# Mutating an antibody Fv against NusA

The target was the probable transcription termination protein NusA of Halococcus morrhuae.

Target sequence (residues cited without a prefix): MRVTLSDTALRHIALFEDVTGASAVDCLVDDDRVCFLVATGEMSDAIGPDGTTVEQVEERLDKRVSLVENADTAELFVANALAPAVVHNVTISENASTVAYAEVDRADTGVAIGRDGETIETARRLAERQFDIDDIELA

Starting Fv (heavy chain H: and light chain L:, each numbered sequentially): VH: EVQLVQSGAEVKKPGSSVKVSCKASGYTFSRYNIGWVRQAPGQGLEWMGYIIPILGKTKYAQKFQGRVTITADESTTTAYMELSGLTSDDTAVYYCAREYGGSGFDYWGQGTTVTVSS VL: EIVLTQSPDFQSVTPKEKVTITCRASQRIVSYLHWYQQKPDQPPKLLIKYANYSISGVPSRFSGSGSGTDFTLTINGLEAEDAGTYYCQQSYETPYTFGPGTKVDIK

Co-folded model of the target and the binder:
Amino acid sequence: MRVTLSDTALRHIALFEDVTGASAVDCLVDDDRVCFLVATGEMSDAIGPDGTTVEQVEERLDKRVSLVENADTAELFVANALAPAVVHNVTISENASTVAYAEVDRADTGVAIGRDGETIETARRLAERQFDIDDIELA
Amino acid sequence: EVQLVQSGAEVKKPGSSVKVSCKASGYTFSRYNIGWVRQAPGQGLEWMGYIIPILGKTKYAQKFQGRVTITADESTTTAYMELSGLTSDDTAVYYCAREYGGSGFDYWGQGTTVTVSS
Amino acid sequence: EIVLTQSPDFQSVTPKEKVTITCRASQRIVSYLHWYQQKPDQPPKLLIKYANYSISGVPSRFSGSGSGTDFTLTINGLEAEDAGTYYCQQSYETPYTFGPGTKVDIK
């Protein structure tokens, strides 16, 4: 699914790619945070040794940064978007709406939701943009 | 090798229009923005606007809104800037330049001198 | 619209000396600040991007620093070929804006 990037998102992607050497395929821009959808296999470049590379991105953007690894399937994508929560399984239901049901390890439900719901909301936004998934439910 | 080659110098009368072309080569045309920057004699650089091919959108500086039209033709890898309602204040060298999402204009055309005189 | 100012307007400098040019933004632009060199009758040339990132092919005597609103271009050991006008430019938001320029001559 191709997505439309805002002018601001494109500028942040360009900076991200120059700092990290990794590629980003999507970027969510909020007032206090930015999330990059990182090309498959490039997360270690984006994070850098002990997280120092992504910290440089945060410094240059003056915003908190989160990273999600892209995936070719909706199921893996949803699991990646909920990382580092352990996801045992993802089932896609395609009835009146498309809903991903993520089986998250009981100990990781809080991690999957994230601070103030940031992780789950970011995952929902990316899944809608990339796969037309209308919602993610934690099972 | 990245190149931006602009059309030749023009002499125009007040009230007319000018259209400057910028032929790009040596890179994937649609992946970069093409901006237009002008410089009046003895003056500094002034950003006029750009085209964002990935978004299919243009942005213009407020000063030029309504007088400038920036377009691009991917099949010929050519960008165009048309400025209407010319006055003597529009006498300048007009540059096209490329950028990757606000990363700085890394390649520039050679410039096109536009002279507006009565 | 973001206004950039530069200081000084003009410098005449003996070869091998250090040149310092400052650029100040009317609001925070974080690190979205770029530096250009323009020689007479030539288009501008990008020297530094994102405040302090080097451009391939630009001599190491050129360096940039700063963030937020205050930025500096430094030429450590001016060469004759460095004569020209230097501009800062912000890309934090459209419309992009340039500083007024700093002319550097060789004594």

Every structure and every effect on binding described here came from computation, and none was measured.

Round 1. Relative to the starting design, H:G101E made the Fv a far poorer predicted binder. H:Gly101, in CDR-H3, had only grazed the target's Leu10, Arg11 and Ala14. With glutamate there, the complex could not be modelled with confidence, so no new contacts can be trusted. A carboxylate may have been unwelcome beside the nonpolar Leu10 and Ala14, despite the nearby arginine. The starting design was kept.

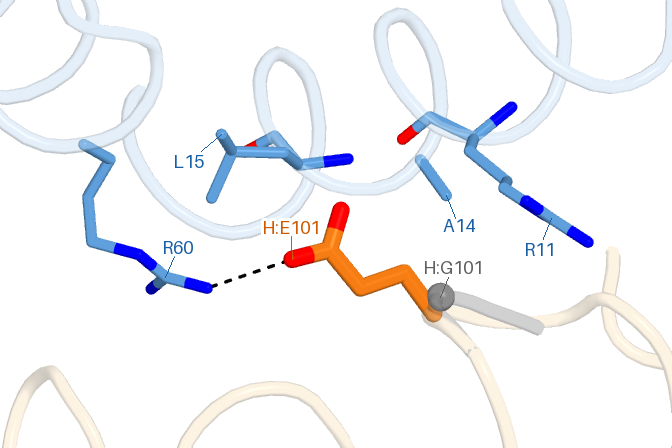
H:G101E with the old binder laid onto the new pose, showing the old side chain in gray, the new one in orange and the target's Arg11, Ala14, Leu15 and Arg60 in blue. In every panel, a dashed line is a polar contact in that particular model; some don't hold up in repeat predictions, and the text doesn't count them.

Round 2. All told, the L:K49R variant was predicted to bind much more weakly. The framework residue L:Lys49 had formed a salt bridge with Asp18, whereas the arginine variant found no reliable placement on the target. Since the positive charge was preserved, the likelier difficulty was the size or geometry of the guanidinium group. Lysine stayed.

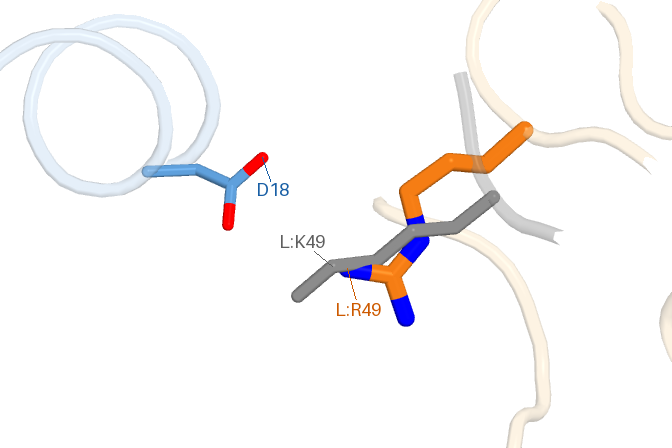
L:K49R beside the target's Asp18.

Round 3. The computed effect of L:Y32I on binding, again judged against the starting design, was a large reduction. L:Tyr32, in CDR-L1, had lain against Arg11, His12, Leu15 and Leu61 and hydrogen-bonded to His12, tying together two separate stretches of the target. The isoleucine variant's binding mode was uncertain. A shorter, branched side chain without a hydroxyl presumably could neither span that surface nor supply the bond, and the mutation was dropped.

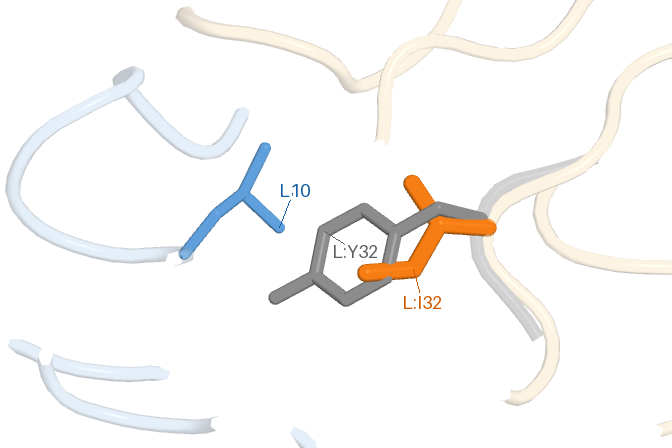
L:Y32I with the target's Leu10, the old binder superimposed on the new pose.

Round 4. Relative to the starting design, H:G101F made the Fv a better predicted binder. Where glycine had hardly reached the target helix, the phenylalanine ring rested on Leu10 and Arg11. Covering the leucine and the aliphatic stem of the arginine probably outweighed the loss of a hydrogen bond from L:Tyr50 to the Leu15 backbone. Taken with round 1, this suggested that the position had room for a large side chain if it was nonpolar. The variant became the best design so far.

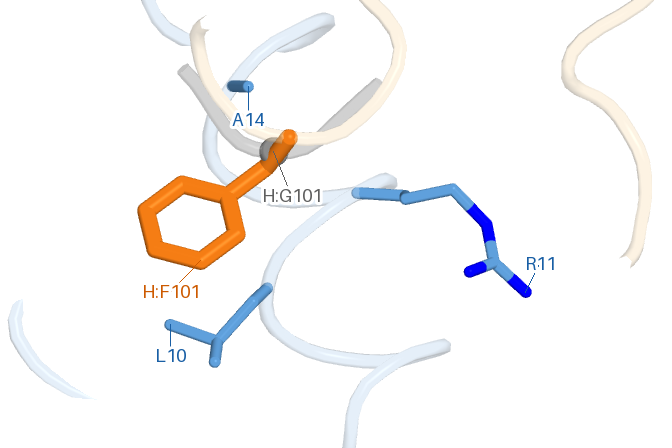
H:G101F with the target's Leu10, Arg11 and Ala14.

Round 5. The H:K59Q variant was expected to bind slightly more strongly than the best design so far. In CDR-H2, H:Lys59 had made a salt bridge with Asp7, which glutamine merely brushed. Elsewhere, L:Tyr32 gained a hydrogen bond to the Arg11 backbone and L:Tyr53 lost contact with Val19. These shifts do not clearly explain why giving up a salt bridge helped, but the mutation was carried forward.

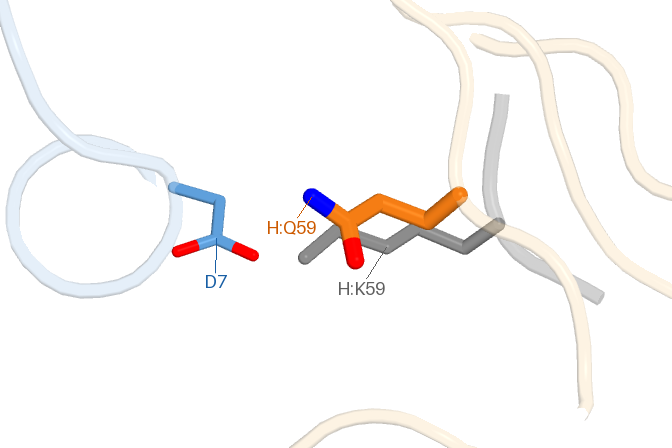
H:K59Q near the target's Asp7.

Round 6. The predicted effect of L:N52E, judged against the best design so far, was a large reduction in binding. L:Asn52, in CDR-L2, had hydrogen-bonded to Arg60. Glutamate lay against that arginine and formed a salt bridge, while L:Tyr53 gained a bond to Arg60 and regained Val19. However, the hydrogen bonds from the L:Tyr50 backbone to Arg60 and from L:Tyr32 to the Arg11 backbone disappeared. The new ion pair may have disturbed a better arrangement, or failed to repay the cost of shedding water. Asparagine was retained.

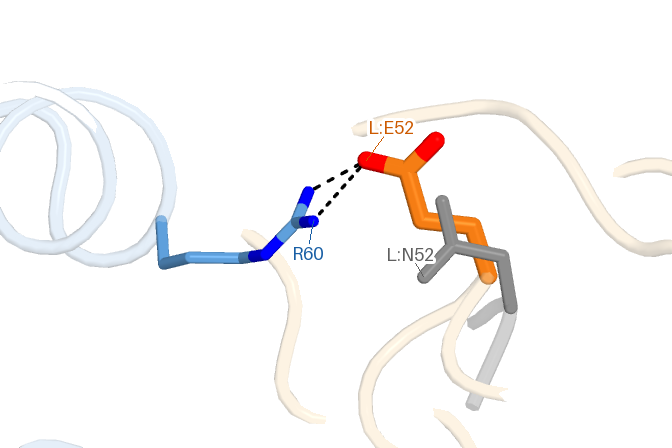
L:N52E beside the target's Arg60.

Round 7. Compared with the best design so far, L:Y50N gave a poorer modelled binder. L:Tyr50, also in CDR-L2, had covered Leu15 and Asp18. Asparagine kept the Leu15 contact and the hydrogen bond from its own backbone to Arg60, but no longer reached Asp18. L:Tyr32 again lost its bond to the Arg11 backbone, and L:Tyr53 picked up Val19. The broad aromatic ring seemed to suit this helical surface better than a small amide, and tyrosine stayed.

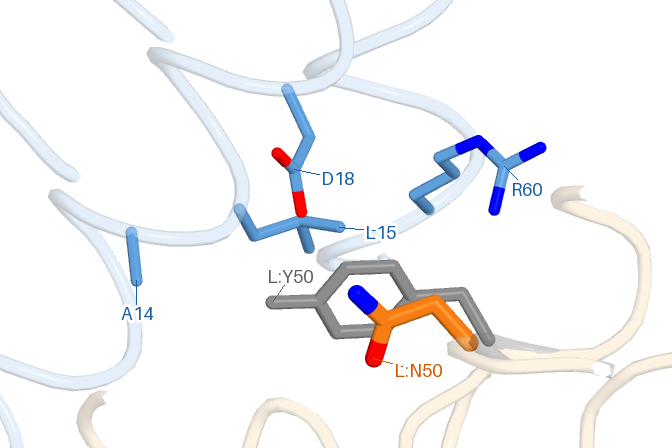
L:Y50N with the target's Ala14, Leu15, Asp18 and Arg60.

Round 8. All told, the L:Y96D variant was predicted to bind more strongly. L:Tyr96, in CDR-L3, had made only glancing contact with Arg11, whereas aspartate formed a salt bridge with it. The heavy chain also engaged more closely: H:Tyr50 hydrogen-bonded to Asp7 and leaned on Arg11, and H:Ile52 met Asp7. An arginine already surrounded by binder side chains plausibly benefited from a countercharge. L:Y96D joined H:G101F and H:K59Q in the best design so far.

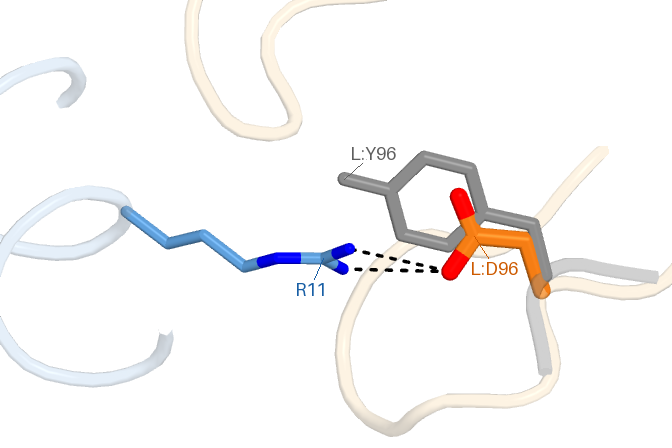
L:Y96D beside the target's Arg11.

Round 9. The combined effect of H:L55D and L:Y32D was a reduction in computed binding. H:Leu55, in CDR-H2, had rested against Asp7 and Leu10, but aspartate only skimmed Thr4. In place of the extensive packing and hydrogen bonding of L:Tyr32, L:Asp32 made faint contact with Leu15 and Arg60. H:Tyr50 also let go of Arg11, and H:Ile52 shifted from Asp7 to Leu10. Both mutations replaced packing surface with a short, charged group, so either could have been responsible. Neither was kept.

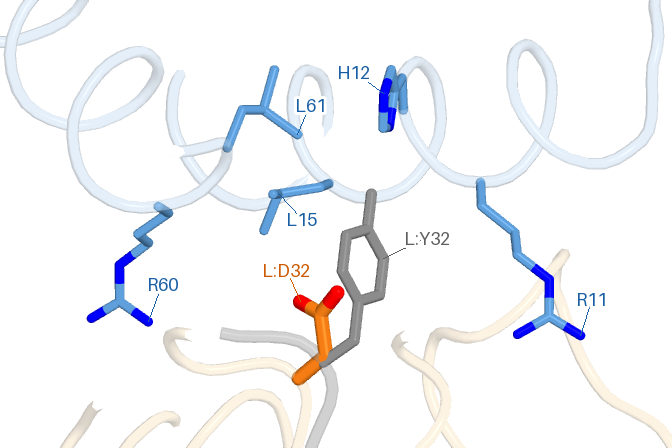
L:Y32D with the target's Arg11, His12, Leu15, Arg60 and Leu61.

Round 10. Relative to the best design so far, H:Y100V with L:V30W made the Fv a far poorer predicted binder. H:Tyr100, in CDR-H3, had sat on Ala14, which valine scarcely reached. In CDR-L1, L:Val30 had contacted Arg60, whereas tryptophan lay along Leu61, Asp62 and Lys63 and hydrogen-bonded to the Leu61 backbone. L:Tyr32 gained a bond to the His12 backbone, but H:Tyr50 parted from Arg11 and H:Ile52 from Asp7. Uncovering Ala14, accommodating the bulky indole, or both may have been costly. The pair was discarded.

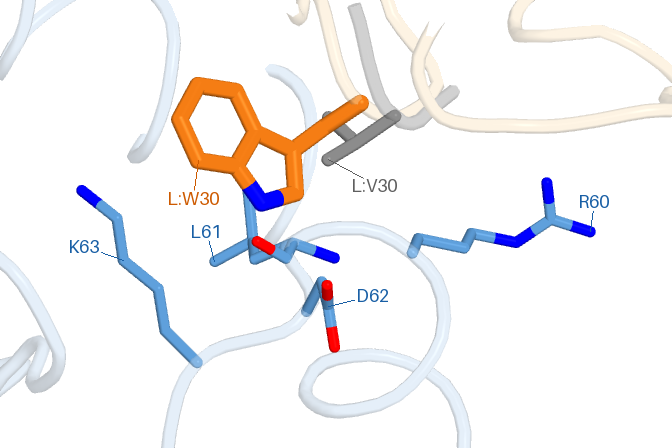
L:V30W with the target's Arg60, Leu61, Asp62 and Lys63.

Round 11. The variant carrying L:V30N and L:N52E was expected to bind more weakly. L:Asn30 exchanged valine's contact with Arg60 for contact with Leu61 and a hydrogen bond to its backbone. L:Glu52 once more replaced a hydrogen bond to Arg60 with a salt bridge. Round 6 made the glutamate the natural suspect, although the background had since changed and the contribution of L:V30N was not isolated. The best design so far was unchanged.

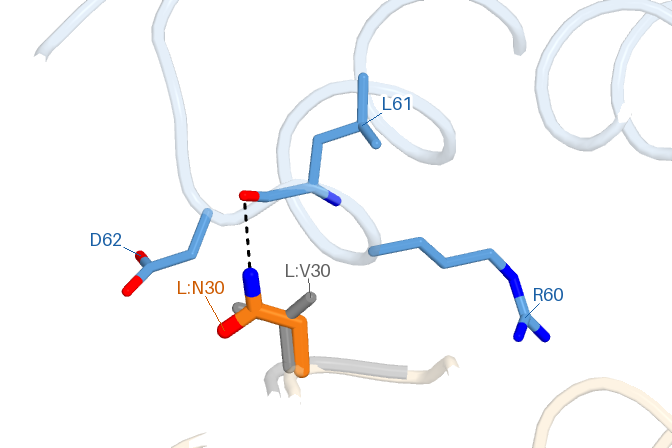
L:V30N with the target's Arg60, Leu61 and Asp62.

Round 12. The predicted effect of H:K57R with L:V30G, judged against the best design so far, was a large improvement in binding. H:Lys57, in CDR-H2, had made no lasting contact, but arginine hydrogen-bonded to the Leu5 backbone and formed a salt bridge with Asp7. L:Gly30 gave up valine's packing against Arg60 and only grazed it and Asp62. New hydrogen bonds joined H:Gln59 to Asp7 and L:Tyr53 to Gln56, while H:Tyr50 lost Arg11 and H:Ile52 lost Asp7. The guanidinium's ability to engage backbone and carboxylate together may have helped, as may a less crowded CDR-L1, but the credit could not be divided. Both mutations were carried forward.

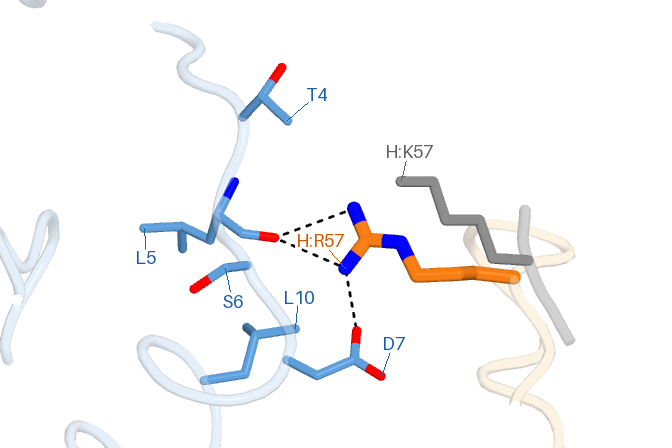
H:K57R with the target's Thr4, Leu5, Ser6, Asp7 and Leu10.

Round 13. Relative to the best design so far, L:Y53T gave a roughly equivalent predicted binder. L:Tyr53, in CDR-L2, had lain against Asp18 and Arg60 and hydrogen-bonded to Gln56, whereas threonine bonded to Arg60. Meanwhile H:Glu99 gained a salt bridge with Arg11 and H:Tyr100 a hydrogen bond to Glu17. Gains and losses apparently cancelled, and tyrosine was retained.

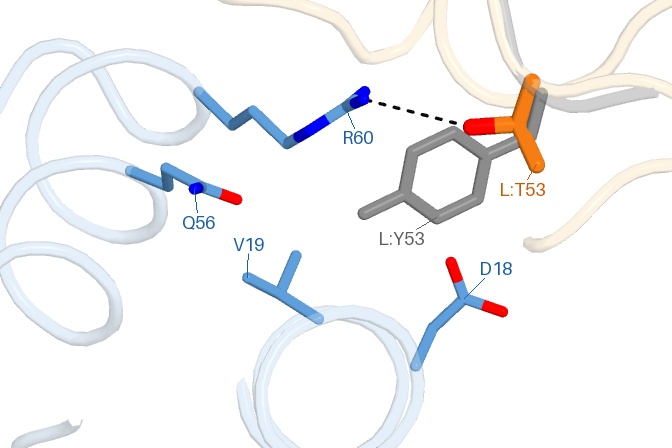
L:Y53T with the target's Asp18, Val19, Gln56 and Arg60.

Round 14. All told, the variant with H:G102Q and H:S103H was predicted to bind far more weakly. These small CDR-H3 residues had lightly touched Arg11 and Asp18, respectively, and their replacement left no dependable model of the complex. Larger side chains may have crowded the interface, or the loop may have needed glycine's backbone freedom. Neither mutation was adopted.

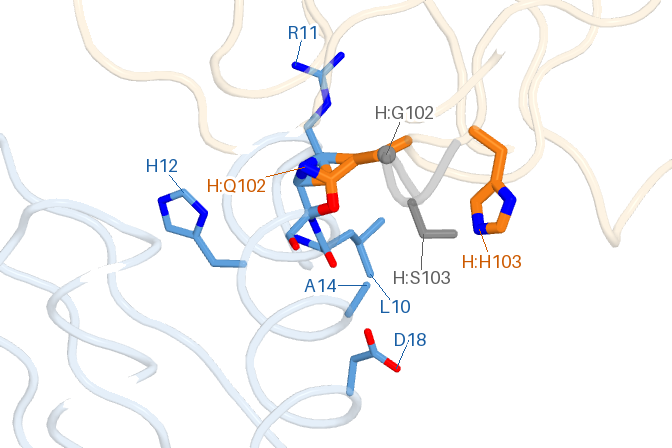
H:G102Q and H:S103H with the target's Leu10, Arg11, His12, Ala14 and Asp18.

The best design overall was that of round 12, carrying H:K57R, H:K59Q, H:G101F, L:V30G and L:Y96D. Its interface was modelled with confidence, and its predicted binding was far better than that of the starting Fv.

Final sequence: VH: EVQLVQSGAEVKKPGSSVKVSCKASGYTFSRYNIGWVRQAPGQGLEWMGYIIPILGRTQYAQKFQGRVTITADESTTTAYMELSGLTSDDTAVYYCAREYFGSGFDYWGQGTTVTVSS VL: EIVLTQSPDFQSVTPKEKVTITCRASQRIGSYLHWYQQKPDQPPKLLIKYANYSISGVPSRFSGSGSGTDFTLTINGLEAEDAGTYYCQQSYETPDTFGPGTKVDIK

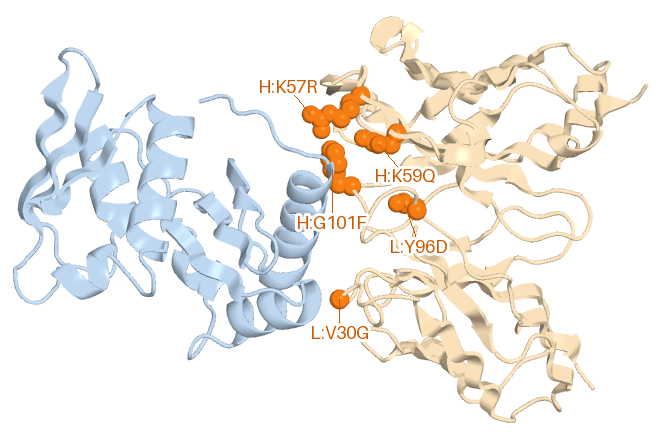
The whole final complex, with the target in pale blue, the binder in pale orange and the side chains that differ from the start as orange spheres.

Against this target, the predictions favored aromatic side chains over the helical face from Leu10 to Asp18: H:Phe101 on Leu10 and Arg11, L:Tyr32 across Arg11, His12, Leu15 and Leu61, L:Tyr50 on Leu15 and Asp18, and probably H:Tyr100 on Ala14. Around these rings they favored well-placed partners for the target's charges, notably L:Asp96 for Arg11 and L:Lys49 for Asp18. In the best design, H:Arg57, H:Gln59 and H:Tyr50 also converged on Asp7, L:Arg28 paired with Asp62, and Arg60 was held by neutral groups, including L:Asn52 and the L:Tyr50 backbone. L:Tyr53 tolerated a change to threonine, while L:Gly30 was supported only in combination with H:Arg57.

The predictions disfavored glutamate at H:101 or L:52, arginine at L:49, loss of the rings at L:32 or L:50, and joint enlargement of H:Gly102 and H:Ser103. A new salt bridge alone was a poor guide, since predicted binding rose with one to Arg11 and fell with one to Arg60.